Engineer: How does a binder grip a site of strands and loops that mixes acidic side chains, hydrophobic patches and exposed backbone? The target is an Enterococcus UbiC transcription regulator-associated domain-containing protein.

Target sequence: MITSDLKTNLNNSFKEMISHIILNSSVRLDEFHASVEDEILSIEFDIPLSIDTLRKIEFFEGDKLLSECSVFVPVNGDTLFKYRVEVK

Starting nanobody: EVQLVESGGGLVQAGESLRLSCAASGSDLSRAYWGWYRQPPGKQREGVAAIDGYDNPDYAESVKGRFAISKANAKNTVYLQMNSLRPEDTAVYYCKVAFNKQFYWGQGTQVTVSS

Structure prediction before any mutation:
Amino acid sequence: MITSDLKTNLNNSFKEMISHIILNSSVRLDEFHASVEDEILSIEFDIPLSIDTLRKIEFFEGDKLLSECSVFVPVNGDTLFKYRVEVK
Amino acid sequence: EVQLVESGGGLVQAGESLRLSCAASGSDLSRAYWGWYRQPPGKQREGVAAIDGYDNPDYAESVKGRFAISKANAKNTVYLQMNSLRPEDTAVYYCKVAFNKQFYWGQGTQVTVSS
Repeated sequence: MITSDLKTNLNNSFKEMISHIILNSSVRLDEFHASVEDEILSIEFDIPLSIDTLRKIEFFEGDKLLSECSVFVPVNGDTLFKYRVEVK
Repeated sequence: EVQLVESGGGLVQAGESLRLSCAASGSDLSRAYWGWYRQPPGKQREGVAAIDGYDNPDYAESVKGRFAISKANAKNTVYLQMNSLRPEDTAVYYCKVAFNKQFYWGQGTQVTVSS
């Protein structure tokens, strides 16, 4: 069982490693909001207004892929997206 | 600590223009992501325009060709030029900045477009 303190430290480390996000394998985001509360890393970002459907989110440290997720999120009006990370 | 102050809202007639300003203090935001959002009466907040740290603008389809986002890095300020205003553009307009993994929001400025 991973302790609460270690889960928080791992999520803080992941938060600090992320240099940018790539959406749909093509759109780069250099700015986003990230915070760790209650062992959960929350990452929030603006989906570019030109994207109709978000299908993939990639988190990078420089040239190194850290994590990726396939999704299906139609974008209607509000473009703010929240992504949650939990260490199990 | 980043603080944002919006200005330039008001009451105008359909077809007229307004220019919104969002002035920031507390940090050099020349590389930040700036966005304009609006919340029409009784509706959800929606994205209007954005400009990234490389000066690439992005617009909602409903405002393309009528609205223009720009920034003046020397003044730490972003602008939204709103032309050919329509009653459906009536909303509270909010400035947002994403910088150093934080979001900052202004308090909003009311734009009312009468027919």

Analyst: Polar groups need partners to replace the water they lose, and hydrophobic ones need a close fit. All structures and mutation effects here are computed predictions, not measurements. Numbering is sequential along each chain, not by an antibody scheme.

Engineer: F99, in the binder's CDR3, only grazes target E31. Would F99R hurt binding?

Analyst: No, it should help, and this variant becomes the current lead. R99 forms a salt bridge with target E31, while binder residues 101 to 103 gain hydrogen bonds to target E16, F32 and H33. The whole loop may be better seated.

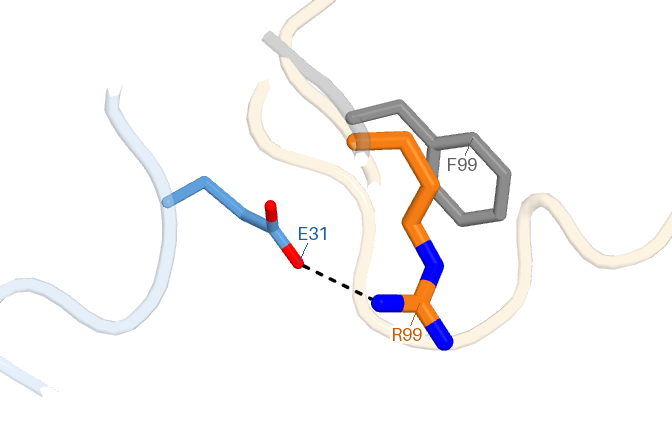
F99R beside target E31, with the old side chain gray, the new one orange and target residues blue. Throughout, dashed lines are the polar contacts of just the one model drawn; a bond that most other predictions lack is treated as absent in the text.

Engineer: D58 in CDR2 rests against target L49 and hydrogen-bonds to its backbone. Would D58F be preferred over the current lead?

Analyst: No, the lead is predicted to bind far better. The variant has no reliable pose. Phenylalanine's ring cannot accept that hydrogen bond, which probably matters more than any added hydrophobic surface.

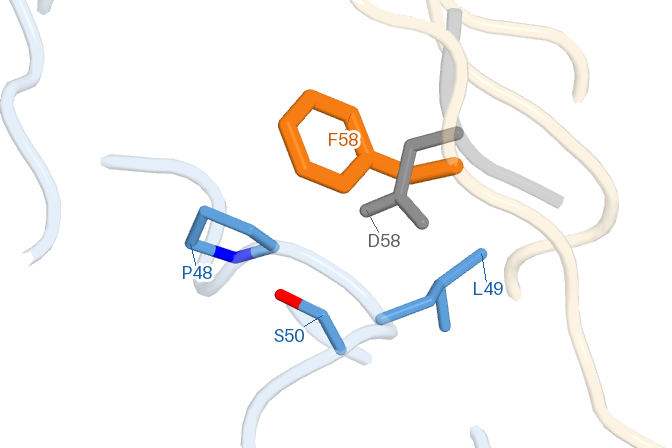
D58F with target P48, L49 and S50.

Engineer: F103 in CDR3 lies against target F32, H33, E44, F45 and L80, and its backbone bonds to H33. Which way does F103L shift affinity?

Analyst: Sharply downward, the prediction says. No dependable placement emerges, possibly because leucine cannot cover the patch as a broad, flat ring does.

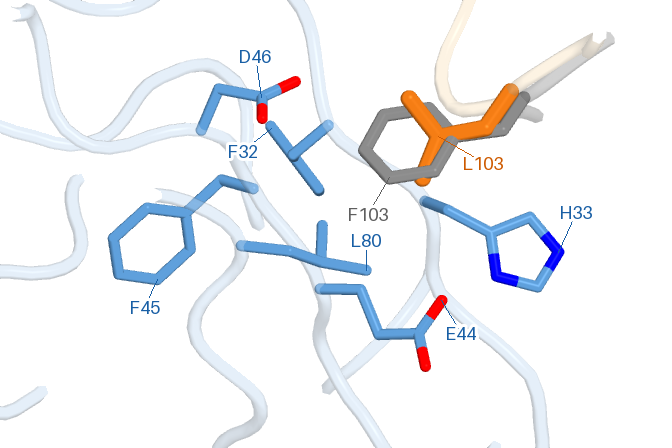
F103L among target F32, H33, E44 and L80.

Engineer: Y33 in CDR1 contacts target E31 and D46, and Y54 in CDR2 hydrogen-bonds to target D30. Does Y33W with Y54K raise binding?

Analyst: It is predicted to, and both carry forward. W33 keeps the same partners, while K54 has no stable contact. Binder Y37 gains a hydrogen bond to target T79, though CDR3 loses those to target E16, A34 and F32. The larger ring may pack better, or lysine may suit the acidic surroundings; this variant cannot separate them.

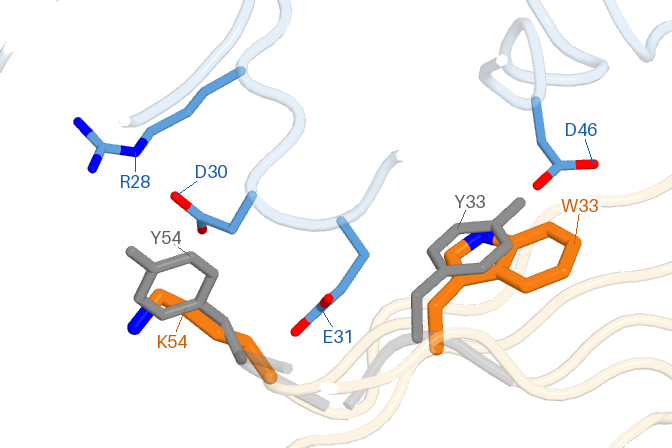
Y33W and Y54K with target R28, D30, E31 and D46.

Engineer: Imagine changing only the binder's R99, which pairs with target E31. How would R99Q compare?

Analyst: Its expected affinity is much lower, so R99 stays. Glutamine hardly reaches E31, and losing the charge pair with nothing to compensate may be the cost.

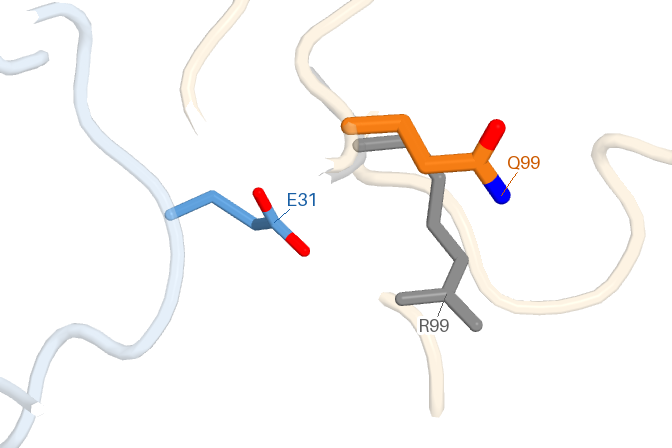
R99Q beside target E31.

Engineer: K101 in CDR3 leans on target F32, and its backbone bonds to target E31. Should we expect K101R to improve the binder?

Analyst: Yes, improvement is expected, and it joins the current lead. R101 keeps those contacts, bonds to the backbone of target I18 and S19, and adds a bond from its own backbone to target H33. Binder W33 loses contact with target E31. Arginine's several donors probably let it span multiple carbonyls.

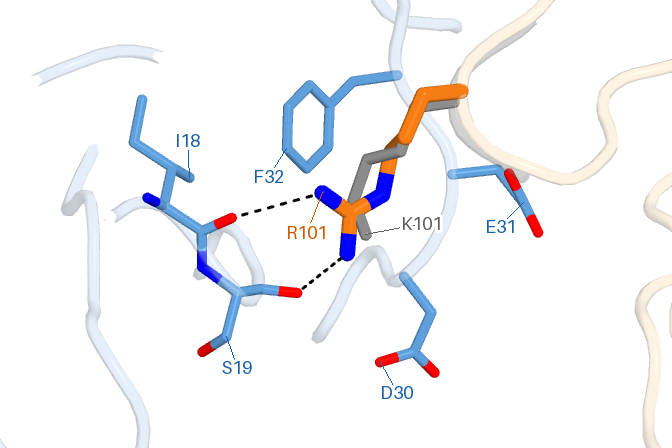
K101R with target I18, S19, E31 and F32.

Engineer: Y59 in CDR2 just brushes target L49, and binder R99 still pairs with target E31. Would Y59N with R99H hurt?

Analyst: No, the pair should actually help, and both are kept. N59 and H99 only skim those same partners, while binder Y37 gains packing against target L80. The contacts don't readily explain the gain, and neither mutation can take sole credit. The salt bridge appears dispensable here.

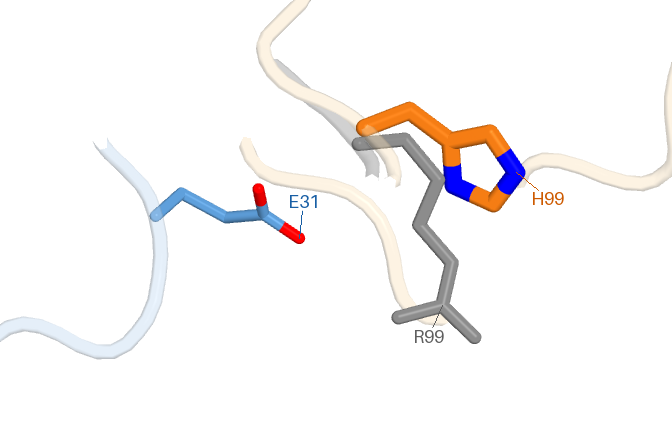
R99H beside target E31.

Engineer: Binder R101 now bonds to the backbone of target I18, S19 and D30, and binder F103 covers target F32, H33, E44 and L80. Would R101N with F103G be preferred?

Analyst: No, the current lead should bind far better. The variant cannot be placed reliably. Shortening one side chain and removing the other plausibly weakens two anchors at once.

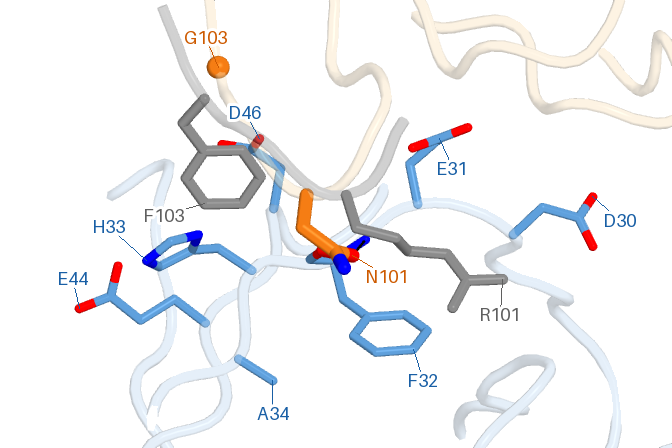
R101N and F103G with target D30, E31, F32, H33 and E44.

Engineer: Binder W33 sits against target D46, and binder D58 bonds to the backbone of target L49 and S50. Where does W33R with D58E move affinity?

Analyst: Steeply downward in the prediction, with no trustworthy pose. Arginine may not replace the ring's packing, and glutamate may be too long for those bonds. Either could be responsible.

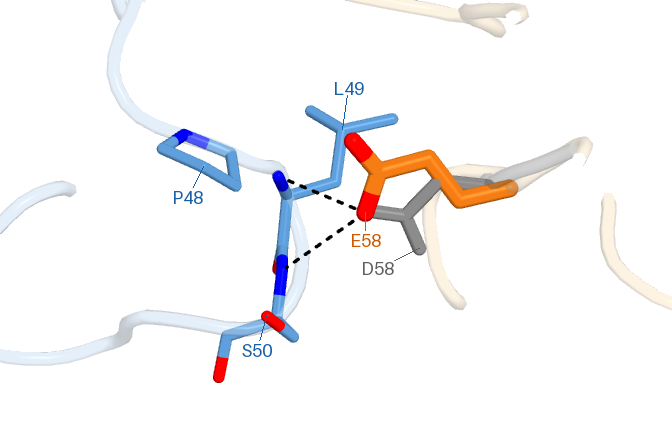
D58E with target P48, L49 and S50.

Engineer: K96 in CDR3 forms a salt bridge with target D46, and binder R101 holds the target's backbone. Does K96H with R101H raise binding?

Analyst: It doesn't; predicted binding falls greatly, and the pose is uncertain. Histidine is shorter and mostly neutral, so reach or charge may be lacking at either position.

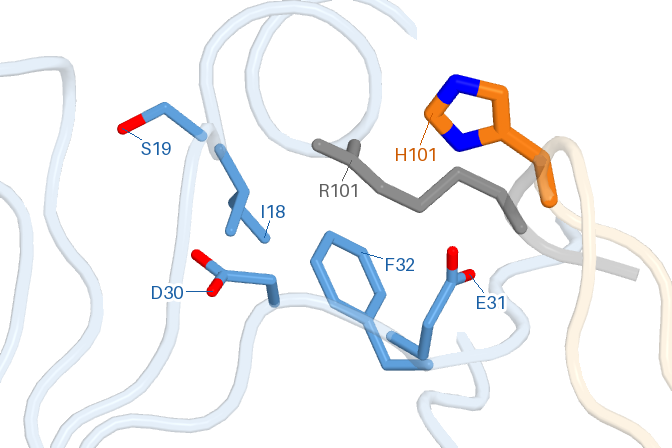
R101H, with the variant laid onto the earlier design's pose, near target I18, S19 and D30.

Engineer: Imagine F103L alone in this lead, where the ring still meets target F32, H33, E44 and L80. How would it compare?

Analyst: Computed affinity is again much lower, with no settled pose. The same result in two backgrounds suggests that hydrophobicity without the ring's shape is insufficient.

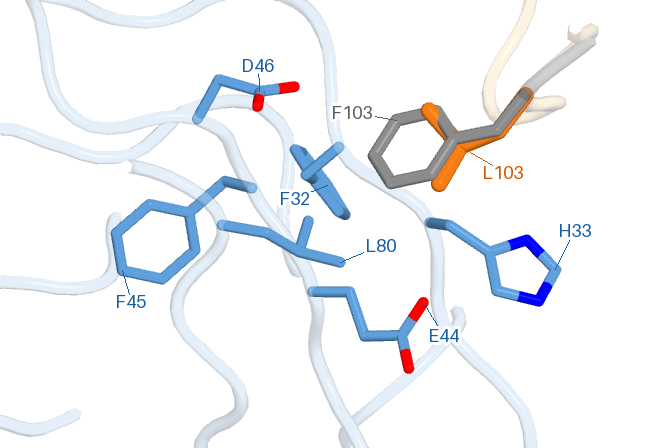
F103L with target F32, H33, E44, F45 and L80.

Engineer: Binder R101 and F103 both touch target F32, among their other partners. Should we expect improvement from R101S with F103L?

Analyst: No, expect a large decline. No clear arrangement emerges. Serine probably cannot reach arginine's partners, but F103L alone is damaging enough to obscure its effect.

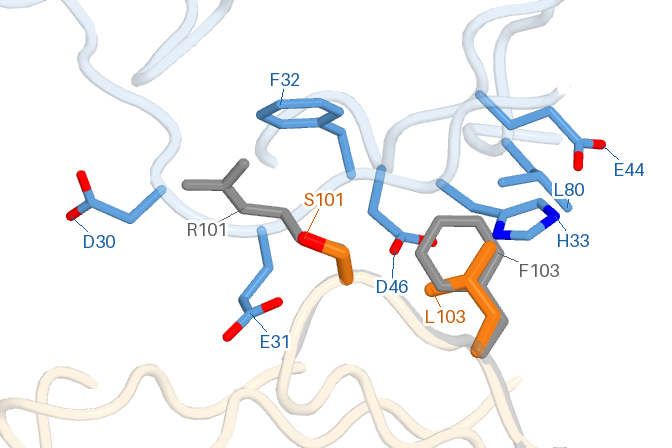
R101S and F103L, laid onto the earlier design's pose, near target E31, F32, H33 and L80.

Engineer: N100 in CDR3 bonds through its backbone to target E31. Would N100L hurt?

Analyst: No, no real effect is predicted, and the lead keeps N100. Leucine makes the same backbone bond, which presumably explains the tolerance.

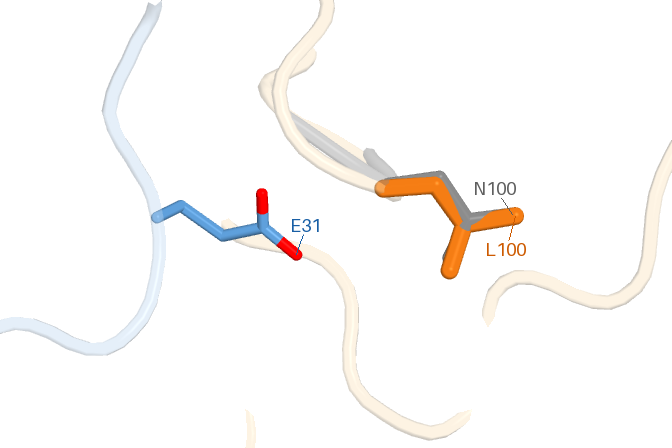
N100L beside target E31.

Engineer: Binder W33 rests on target D46. Would reverting it with W33Y be preferred?

Analyst: No, the current lead is expected to bind far better. Tyrosine gives no reliable pose now, although it contacted the target in the starting design. Tryptophan's larger surface seems important in this background.

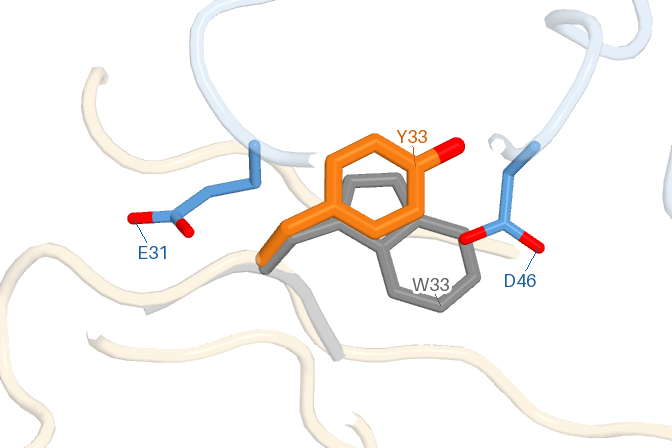
W33Y with target E31 and D46.

Engineer: And which way does W33N, at that same contact with target D46, shift affinity?

Analyst: Predicted affinity drops a long way, and the placement is unresolved. A small amide probably cannot supply the indole's packing.

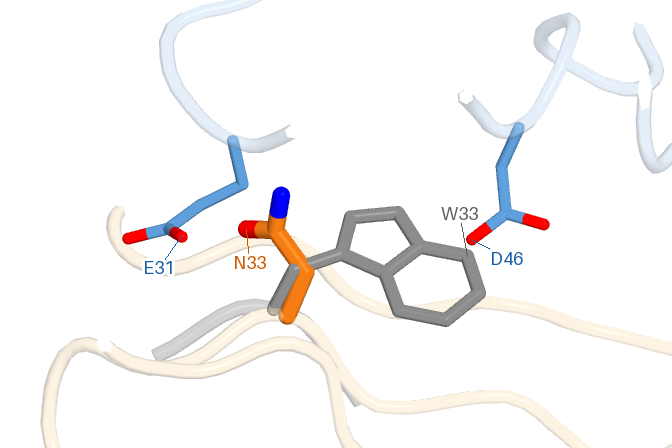
W33N with target E31 and D46.

Engineer: Q102 in CDR3 lightly touches target F32 and H33. Does Q102E raise binding when combined with W33R at the target D46 contact?

Analyst: It doesn't; modelled binding is far weaker, without a dependable pose. Losing tryptophan could suffice, though adding negative charge near an acidic site may contribute.

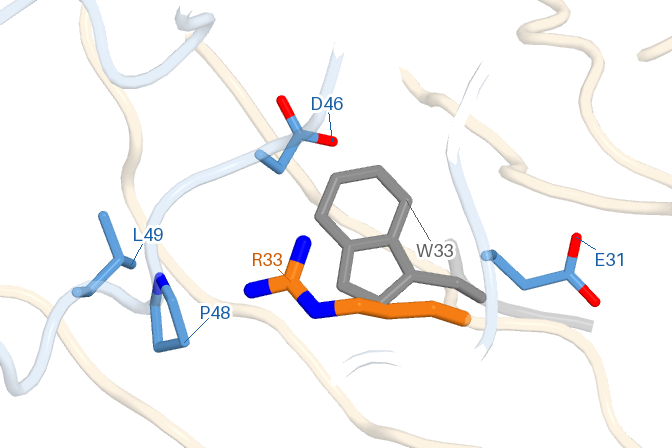
W33R with target E31, D46, P48 and L49.

Engineer: Which design comes out best overall?

Analyst: The current lead, carrying Y33W, Y54K, Y59N, F99H and K101R relative to the start. It is predicted to bind far better than the starting nanobody, with a confidently modelled interface.

Final sequence: EVQLVESGGGLVQAGESLRLSCAASGSDLSRAWWGWYRQPPGKQREGVAAIDGKDNPDNAESVKGRFAISKANAKNTVYLQMNSLRPEDTAVYYCKVAHNRQFYWGQGTQVTVSS

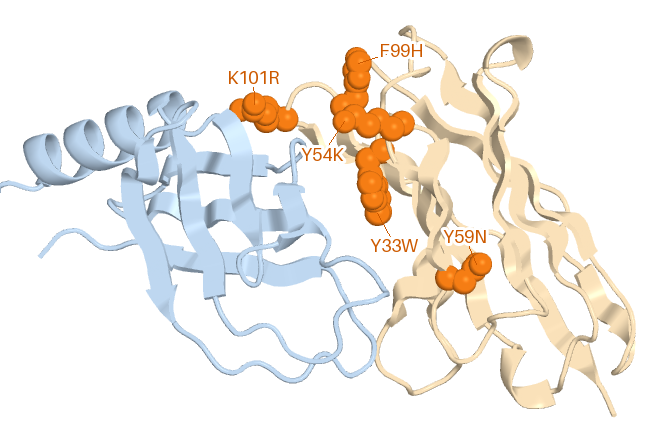
The final complex, with the target pale blue, the binder pale orange and side chains that differ from the start as orange spheres.

Engineer: So what does this target want from a binder?

Analyst: The predictions favor a CDR3 with arginine at 101 to bond to the target's backbone and phenylalanine at 103 to cover target F32, H33, E44 and L80. Around target D46, they favor tryptophan at binder position 33, alongside a salt bridge from K96, though that lysine is never changed alone. Aspartate at binder position 58 suits the backbone of target L49 and S50.

The framework also makes contacts, untested by mutation: Y37 bonds to target D46, T79 and L80, binder residues 44 to 47 meet target G77 and D78, and W105 rests on target L80.

Binder position 100 tolerates leucine, while 99 seems to depend on context: glutamine fares badly, yet histidine with N59 does well. The predictions argue against shrinking the rings at 33 and 103 or putting phenylalanine at 58. Shorter residues at 101 and glutamate at 58 also look unfavorable, although they appear only in paired mutations.